Our target was a D-alanyl-D-alanine dipeptidase from Verrucomicrobiota, possibly one domain of it: MIPLRRILALGLLVLSSLHATEPMPHLLVNLATIDRPPLEEIRYATTNNFTGRQLYPFPGAYARHEVAAAIEKVQKELAAEGLGLKVYDAYRPLSVQQRMWDLIQDERYVSNPAKNKGRHTRGTAIDVTLVDKLGNELPMPTTFDDFTTRAHRDSKEWTPEQRKNSLLLEAVMKKHGFIPYPYEWWHFDFADWEKYPPLDISIKDLADGVKVATPVP

And our starting binder was this 64-residue miniprotein: MPEMSPEFRRRALEAVKRAYLRALEHGGNSIYLDEAVEEFGLTSDEFQELFREAVAEYIEARER

In silico complex, binder last:
């Protein structure tokens, strides 16, 4: 009686004989192209922002693929209630973050890229409000980029209506994988945002269909 | 939206400018901005108008 030994074959490695030349598809997704796209009011594409400077050449809201998919789910849920999102900002190129820092030089308002390359630069942060069926903003605790403590989620200064609307926004965003930022009722970070590196692909290059992310040191 | 009177606006702007400079000197502490908002009873829209002007003045001074 001869024992039969079974020889395990080593798995065949799939040989990649060529350097990958295919562009990195859809690293950042244009939020205008998703199902039920949010309204947009890209404040840094205008002078109507706290710096008084136009920082983007034209409007564009871009986000990581996973973030865009989560926003689709938020929009679907909000649409069932006759509501939607409006986006004030999303992906911000690291060079734009650097320019904002050079203008302001205050870590409470602008992350210093030498210490912290920021959340928006990763394509994982979004600044949003709620709109009704007509596209009108619901009452919120403050305007966008109000850096007073009235913007903080623990503020005691909110009216019942402002609190209701801000908590509704917070609840729907949390349900779909976003982390509310405590100091800005409009700001949300996608879960695991730390895993996404900062990027410096310009809004112009994104609009022109460039798909290759620029490495950030 | 109701407009601020010229005298009220002038005083409120000076308070916001001082608050911004104090915030910068003390690591961007938001409490100084809150003090200006409370003193003048500023809405968020009023504060943002004045704050943008305060920031613009700061930027221009540094660019000289």
């Amino acid at each position: 009686m001869i024992p039969l030994r079974r020889i395990l074959a080593l798995g065949l490695l799939v040989l990649s004989s060529l350097h990958a030349t295919e562009p990195m598809p859809h690293l950042l997704v244009n939020l205008a192209t998703i199902d039920r796209p949010p309204l947009e009011e890209i404040r840094y594409a205008t002078t109507n922002n706290f710096t008084g400077r136009q920082l983007y050449p034209f409007p564009g809201a871009y986000a990581r693929h996973e973030v865009a998919a989560a926003i689709e789910k938020v929009q679907k849920e909000l649409a069932a209630e006759g509501l939607g999102l409006k986006v004030y900002d999303a992906y911000r190129p690291l060079s734009v973050q650097q320019r904002m820092w050079d203008l302001i030089q205050d870590e409470r308002y602008v992350s210093n890229p030498a210490k912290n390359k920021g959340r928006h630069t990763r394509g994982t942060a979004i600044d949003v409000t709620l709109v009704d069926k007509l596209g009108n903003e619901l009452p919120m605790p403050t305007t966008f980029d109000d850096f007073t403590t009235r913007a903080h989620r623990d503020s005691k200064e909110w009216t019942p209506e402002q609190r209701k609307n801000s908590l509704l926004l917070e609840a729907v965003m949390k349900k779909h994988g976003f982390i509310p930022y405590p100091y800005e009722w409009w700001h949300f970070d996608f879960a695991d945002w730390e895993k996404y590196p900062p990027l410096d692909i310009s809004i112009k290059d994104l609009a022109d269909g460039v798909k290759v992310a620029t490495p950030v040191p | 939206m109701p407009e601020m009177s010229p005298e009220f606006r002038r005083r409120a702007l000076e308070a916001v400018k001082r608050a911004y400079l104090r915030a910068l000197e003390h690591g961007g502490n938001s409490i100084y901005l809150d003090e200006a908002v409370e003193e003048f009873g500023l809405t968020s829209d009023e504060f943002q108008e004045l704050f943008r002007e305060a920031v613009a003045e700061y930027i221009e001074a540094r660019e000289r």

The site was mostly loops. On the target, Phe50, Leu103, Tyr109 and Phe147 offered greasy surface, while Asn48, Arg53 and the stretch from Thr142 to Arg150 offered polar partners. The binder laid its third helix across them, with help from the other two. Every structure here came from a model, and every effect on binding was computed from those structures rather than measured.

We began with the mutant Glu60 to Asp, and predicted binding was preserved. On the binder's third helix, Glu60 had no steady partner, while the shorter Asp formed a salt bridge with target Arg53. Binder Phe51, however, came off target Tyr109, perhaps offsetting the gain. The start remained the running best.

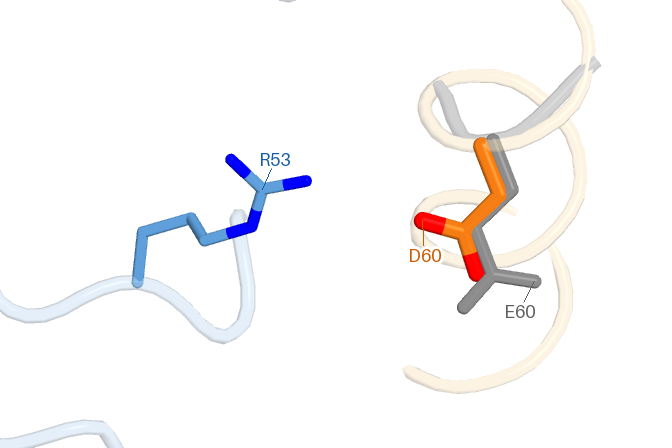
Glu60 to Asp beside target Arg53, with the old side chain gray, the new one orange and target residues blue. Only one of the repeated predictions is pictured each time, with dashes for its possible hydrogen bonds; the discussion ignores those that don't recur across predictions.

Now, when it came to Ser44 to Asp, Arg52 to Glu and Tyr58 to Gln, predicted binding got far worse. The model could not place the binder reliably. Binder Ser44 had hydrogen-bonded to target Thr143 and Asp146, Arg52 had bonded to target Asn48, and Tyr58 had only grazed the surface. Either new acid might have disrupted those bonds.

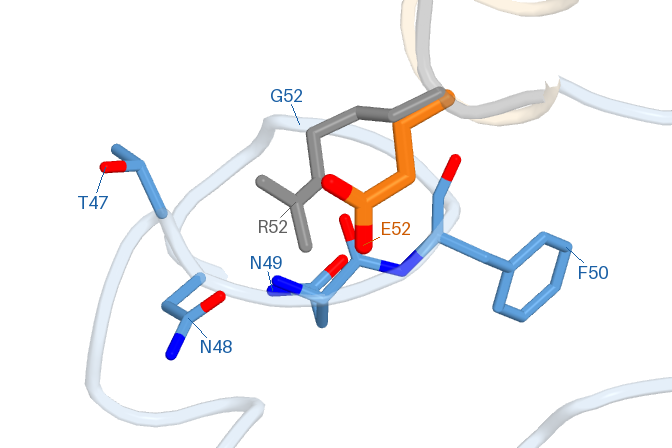
Arg52 to Glu, laid onto the earlier pose, near target Thr47, Asn48, Asn49, Phe50 and Gly52.

As far as modelled binding went, Gly28 to Pro, Phe47 to Tyr and Ile59 to Leu were together detrimental. No dependable pose emerged. Binder Phe47 had rested on target Asp146 and Thr148, and Ile59 on target Leu103. Altered packing or a proline-stiffened binder loop could have been responsible.

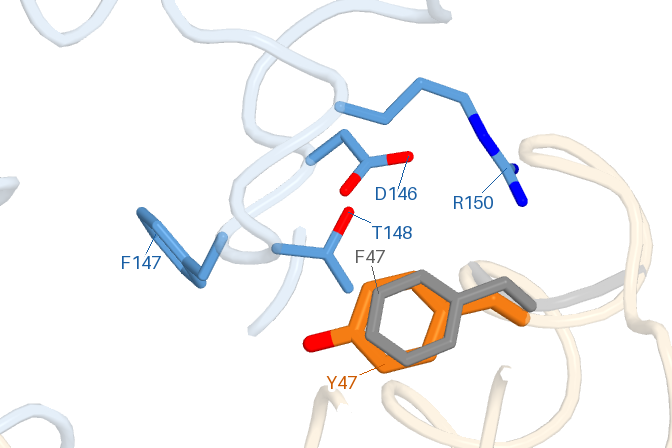
Phe47 to Tyr near target Asp146, Phe147, Thr148 and Arg150.

Bearing Arg52 to Gln, the binder was expected to hold the target about as strongly as before. It traded its hydrogen bond with target Asn48 for one to the backbone of Asn49, and settled against Asn49 and Phe50. A positive charge seemed dispensable here, but the running best stayed unchanged.

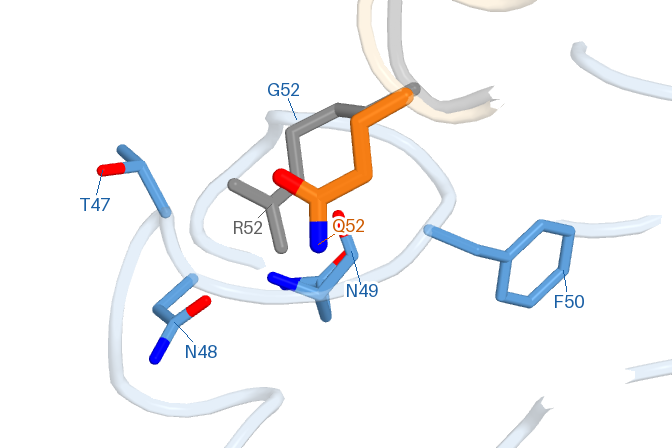
Arg52 to Gln beside the target loop from Thr47 to Gly52.

Once Asn29 to Asp, Asp45 to Glu and Gln48 to Arg were introduced, the predicted interaction weakened sharply. The binder's placement became uncertain. Its Gln48 had bonded to the backbone of target Phe144 and Asp145, whereas Asn29 and Asp45 had only brushed target Arg108 and Thr143, respectively. We could not separate the three effects.

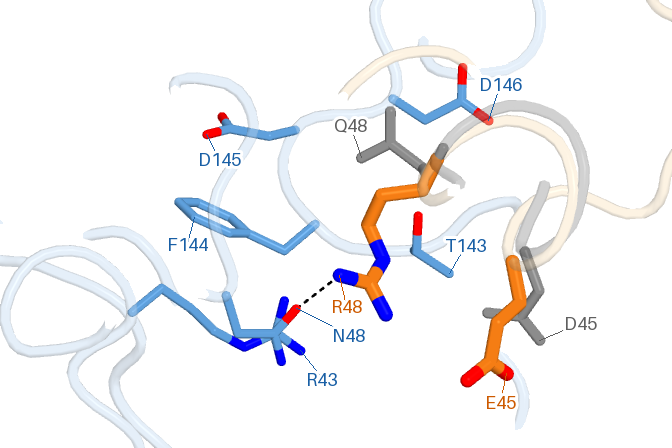
Gln48 to Arg and Asp45 to Glu near target Arg43, Asn48 and Thr143 through Asp146.

Next, Arg52 to Glu alone: computed binding deteriorated badly versus the running best. Again there was no reliable pose. Arg and Gln could both donate hydrogen bonds to this target loop, and a carboxylate could not, which was probably the trouble. This edit alone could have accounted for the second design's result.

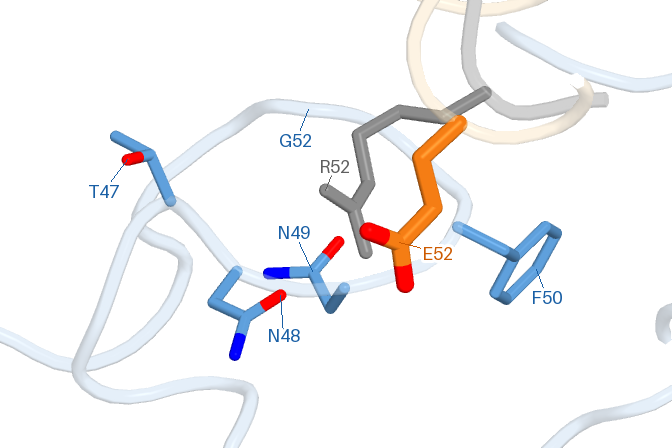
Arg52 to Glu near target Thr47, Asn48, Asn49, Phe50 and Gly52.

In the mutant with Ser44 to Thr, Gln48 to Asn and Arg52 to Thr, predicted binding was greatly diminished. No trustworthy pose was found. All three binder positions had made hydrogen bonds, and all stayed polar, so polarity alone seemed insufficient. Branching at 44 or shorter reach at 48 and 52 may have mattered.

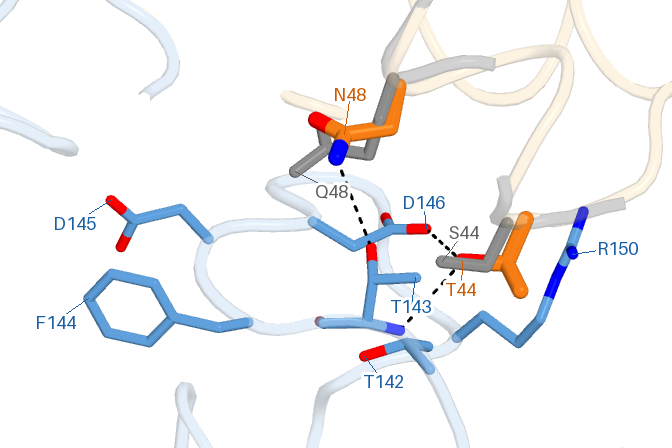
Ser44 to Thr and Gln48 to Asn near target Thr142 through Asp146, and Arg150.

When it came to Pro2 to Thr, Asp45 to Glu and Ala56 to Ser, predicted binding got better. The longer Glu45 packed against target Thr143, Ser56 lightly touched target Thr51 and Gly52, and position 2 stayed out of contact. Binder Phe51 left target Tyr109. No single edit could claim the credit, and all three entered the new running best.

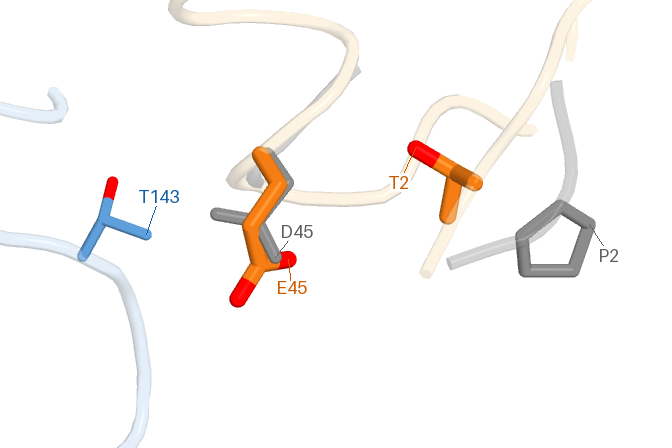
Asp45 to Glu and Pro2 to Thr, with target Thr143.

For modelled binding, Gln48 to Arg on this background was beneficial. Arg gave up the backbone bonds to target Phe144 and Asp145, but bonded to target Asn48 and lay against Thr143, despite the like charge of target Arg43 nearby. Elsewhere, binder Tyr20 gained a bond to the backbone of target Leu103 and binder Phe51 met target Ile104, while binder Leu24, Ser30 and Leu33 lost contacts. The gain may have come from this wider resettling, and we carried Arg48 forward. That cast suspicion on Asn29 to Asp in the fifth design, although the backgrounds differed.

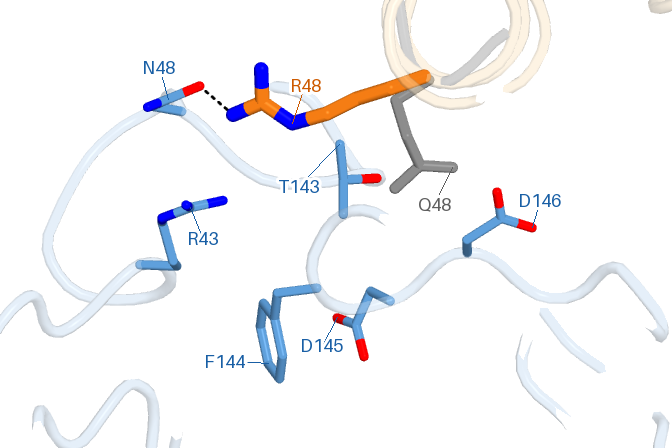
Gln48 to Arg among target Arg43, Asn48 and Thr143 through Asp146.

Bearing Leu21 to Gln, Arg52 to Gln and Glu60 to Asp, the binder was predicted to bind more strongly. Gln21 had no steady contact. Where Arg52 now bonded to the backbone of target Thr47, Gln52 reached the backbones of both Thr47 and Asn49. Asp60 formed a salt bridge with target Arg53 as binder Glu63 lost its own, and binder Ser56 switched its bonding from target Thr51 to Arg53. Two previously neutral edits were thus part of the new running best, and all three were kept.

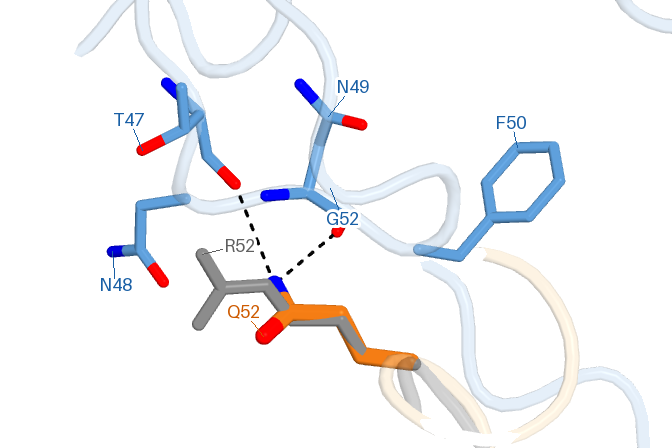
Arg52 to Gln against target Thr47, Asn48, Asn49, Phe50 and Gly52.

Once Ser30 to Phe, Ser44 to Glu and Phe51 to Trp went in, the computed interaction weakened drastically. No pose was convincing. Binder Ser30 had been bonding to target Asp106 and Arg108, which Phe could not do, and binder Phe51 had nestled among target Phe50, Ile104 and Phe147. Each edit added bulk at an occupied spot, so crowding was plausible.

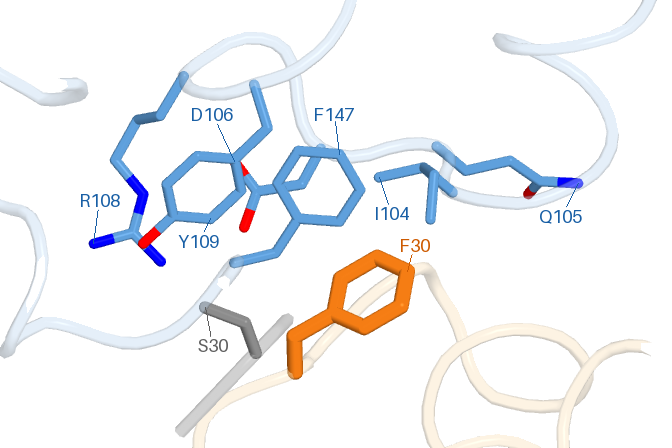
Ser30 to Phe, laid onto the earlier pose, near target Ile104, Gln105, Asp106, Arg108, Tyr109 and Phe147.

Then Gln52 back to Arg: predicted binding deteriorated versus the running best. Arg kept the backbone bond to target Thr47 but missed that to Asn49, and binder Ser30 lost its bond to target Asp106. This isolated a benefit of Gln52 on this background, perhaps because its amide could engage the loop twice. We kept Gln.

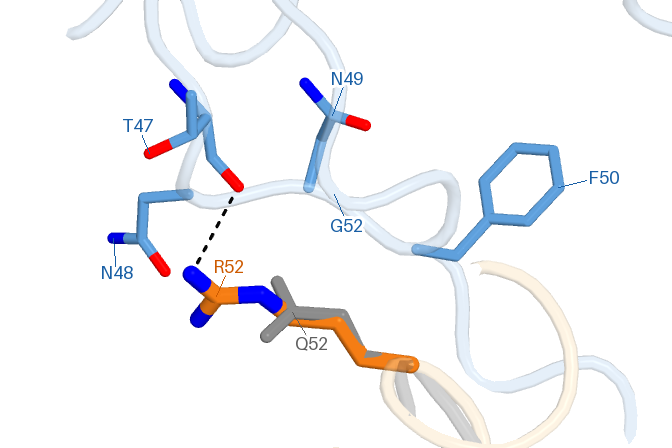
Gln52 to Arg beside the target loop from Thr47 to Gly52.

In the mutant with Gln21 to Glu, Ala23 to Met and Ser30 to Thr, expected binding was essentially preserved. Glu21 stayed out of contact, Met23 reached target Ile104, and Thr30 kept both hydrogen bonds while packing on target Asp106 and Tyr109. But binder Tyr20 and Phe51 lost packing on target Leu103 and Phe147, respectively. It looked like an even trade, and we carried nothing forward.

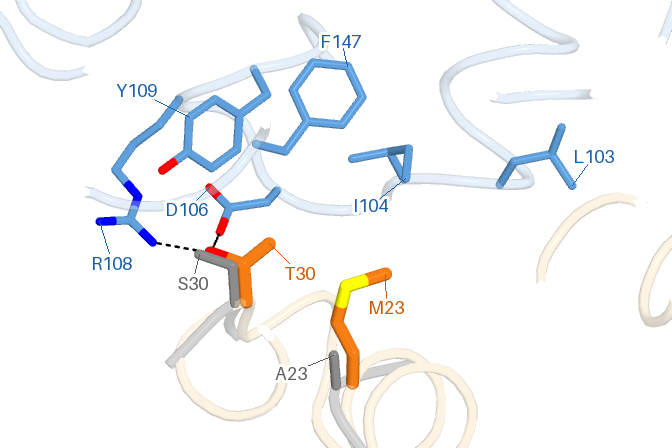
Ser30 to Thr and Ala23 to Met near target Leu103, Ile104, Asp106, Arg108 and Tyr109.

With Ser44 to Val, Phe47 to Leu and Gln52 to Asn, predicted binding got much worse. The model settled on no clear pose. Val lacked the hydroxyl that had bonded to target Thr143 and Asp146, Leu offered target Thr148 less surface, and Asn had less reach than Gln. Any of these could have contributed.

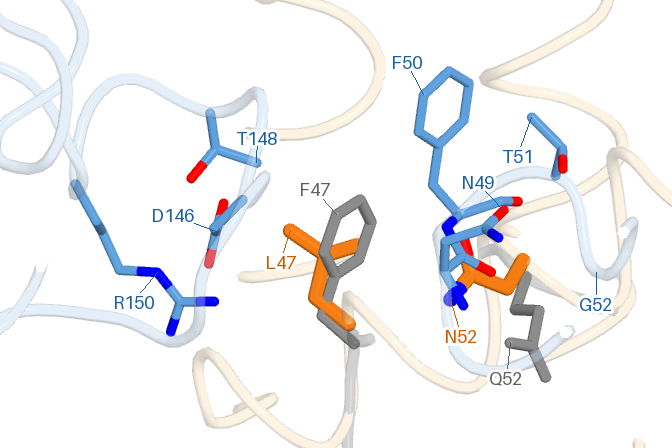
Gln52 to Asn and Phe47 to Leu, laid onto the earlier pose, near target Asn49, Phe50, Asp146 and Thr148.

As far as computed binding went, Leu24 to Phe was strongly detrimental. Both side chains, on the binder's first helix, only skimmed the target around Ile104 and Gln105. Yet binder Tyr20 left target Leu103 for Tyr109, and binder Ser30 lost target Asp106. New contacts from binder Gly28 and Leu33 did not compensate. The ring probably pushed its neighbors out of position.

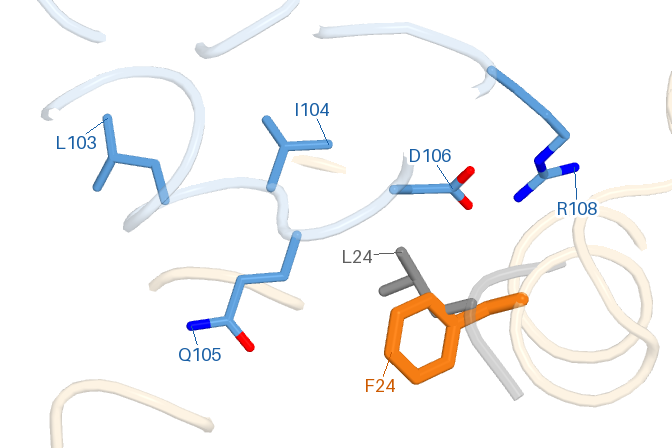
Leu24 to Phe near target Leu103, Ile104, Gln105, Asp106 and Arg108.

Bearing Val37 to Ile, Ser44 to Asn and Glu45 to Asp, the binder was predicted to bind far less strongly. Its pose was again unresolved. Val37 had only grazed target Thr148 and Arg150, and Asp45 undid the lengthening that had reached target Thr143. Ser44 was the natural suspect, since every design replacing it fared badly, though it was never edited alone.

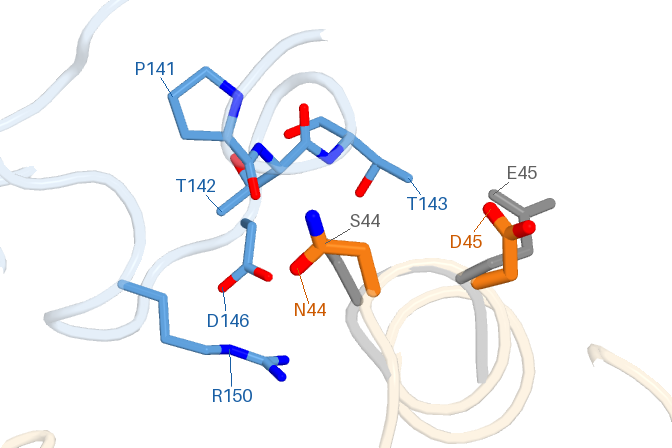
Ser44 to Asn and Glu45 to Asp, laid onto the earlier pose, near target Thr142, Thr143, Asp146 and Arg150.

So the overall best was the tenth design, carrying Thr2, Gln21, Glu45, Arg48, Gln52, Ser56 and Asp60. Its predicted binding was far better than the start's, and its modelled interface was confident: MTEMSPEFRRRALEAVKRAYQRALEHGGNSIYLDEAVEEFGLTSEEFRELFQEAVSEYIDARER

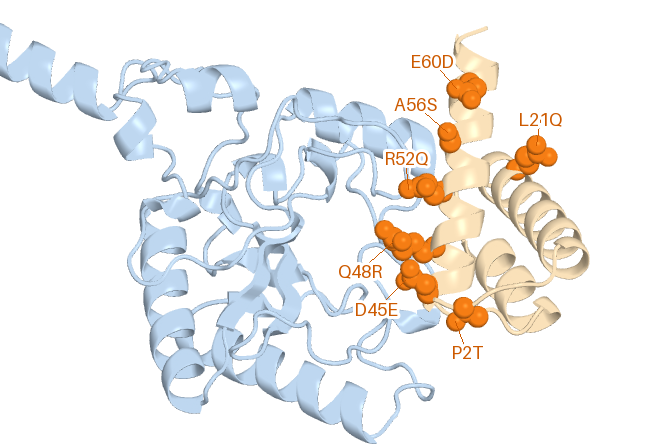
The final complex, with the target pale blue, the binder pale orange and side chains differing from the start as orange spheres.

What did this target want? The predictions favored a third helix with a greasy middle: binder Phe51, Val55, Tyr58 and Ile59 together covered target Phe50, Leu103, Ile104 and Phe147, with binder Phe47 on target Thr148. Around that, they favored well-fitted polar side chains: a small hydroxyl at binder 44 for target Thr143 and Asp146, Arg at 48 for target Asn48, and Gln at 52 for the loop backbone. Those last two had the support of single edits. Glu45 against target Thr143, and Ser56 and Asp60 around target Arg53, helped only as parts of groups, if at all. From the other helices, binder Tyr20 held target Leu103, Asp34 held target Thr149, and Ser or Thr at 30 bridged target Asp106 and Arg108.

The predictions argued most directly against Glu at binder 52 and Phe at 24. Less certainly, they discouraged replacing Ser44 or Phe47, or putting bulky rings at 30 and larger ones at 51.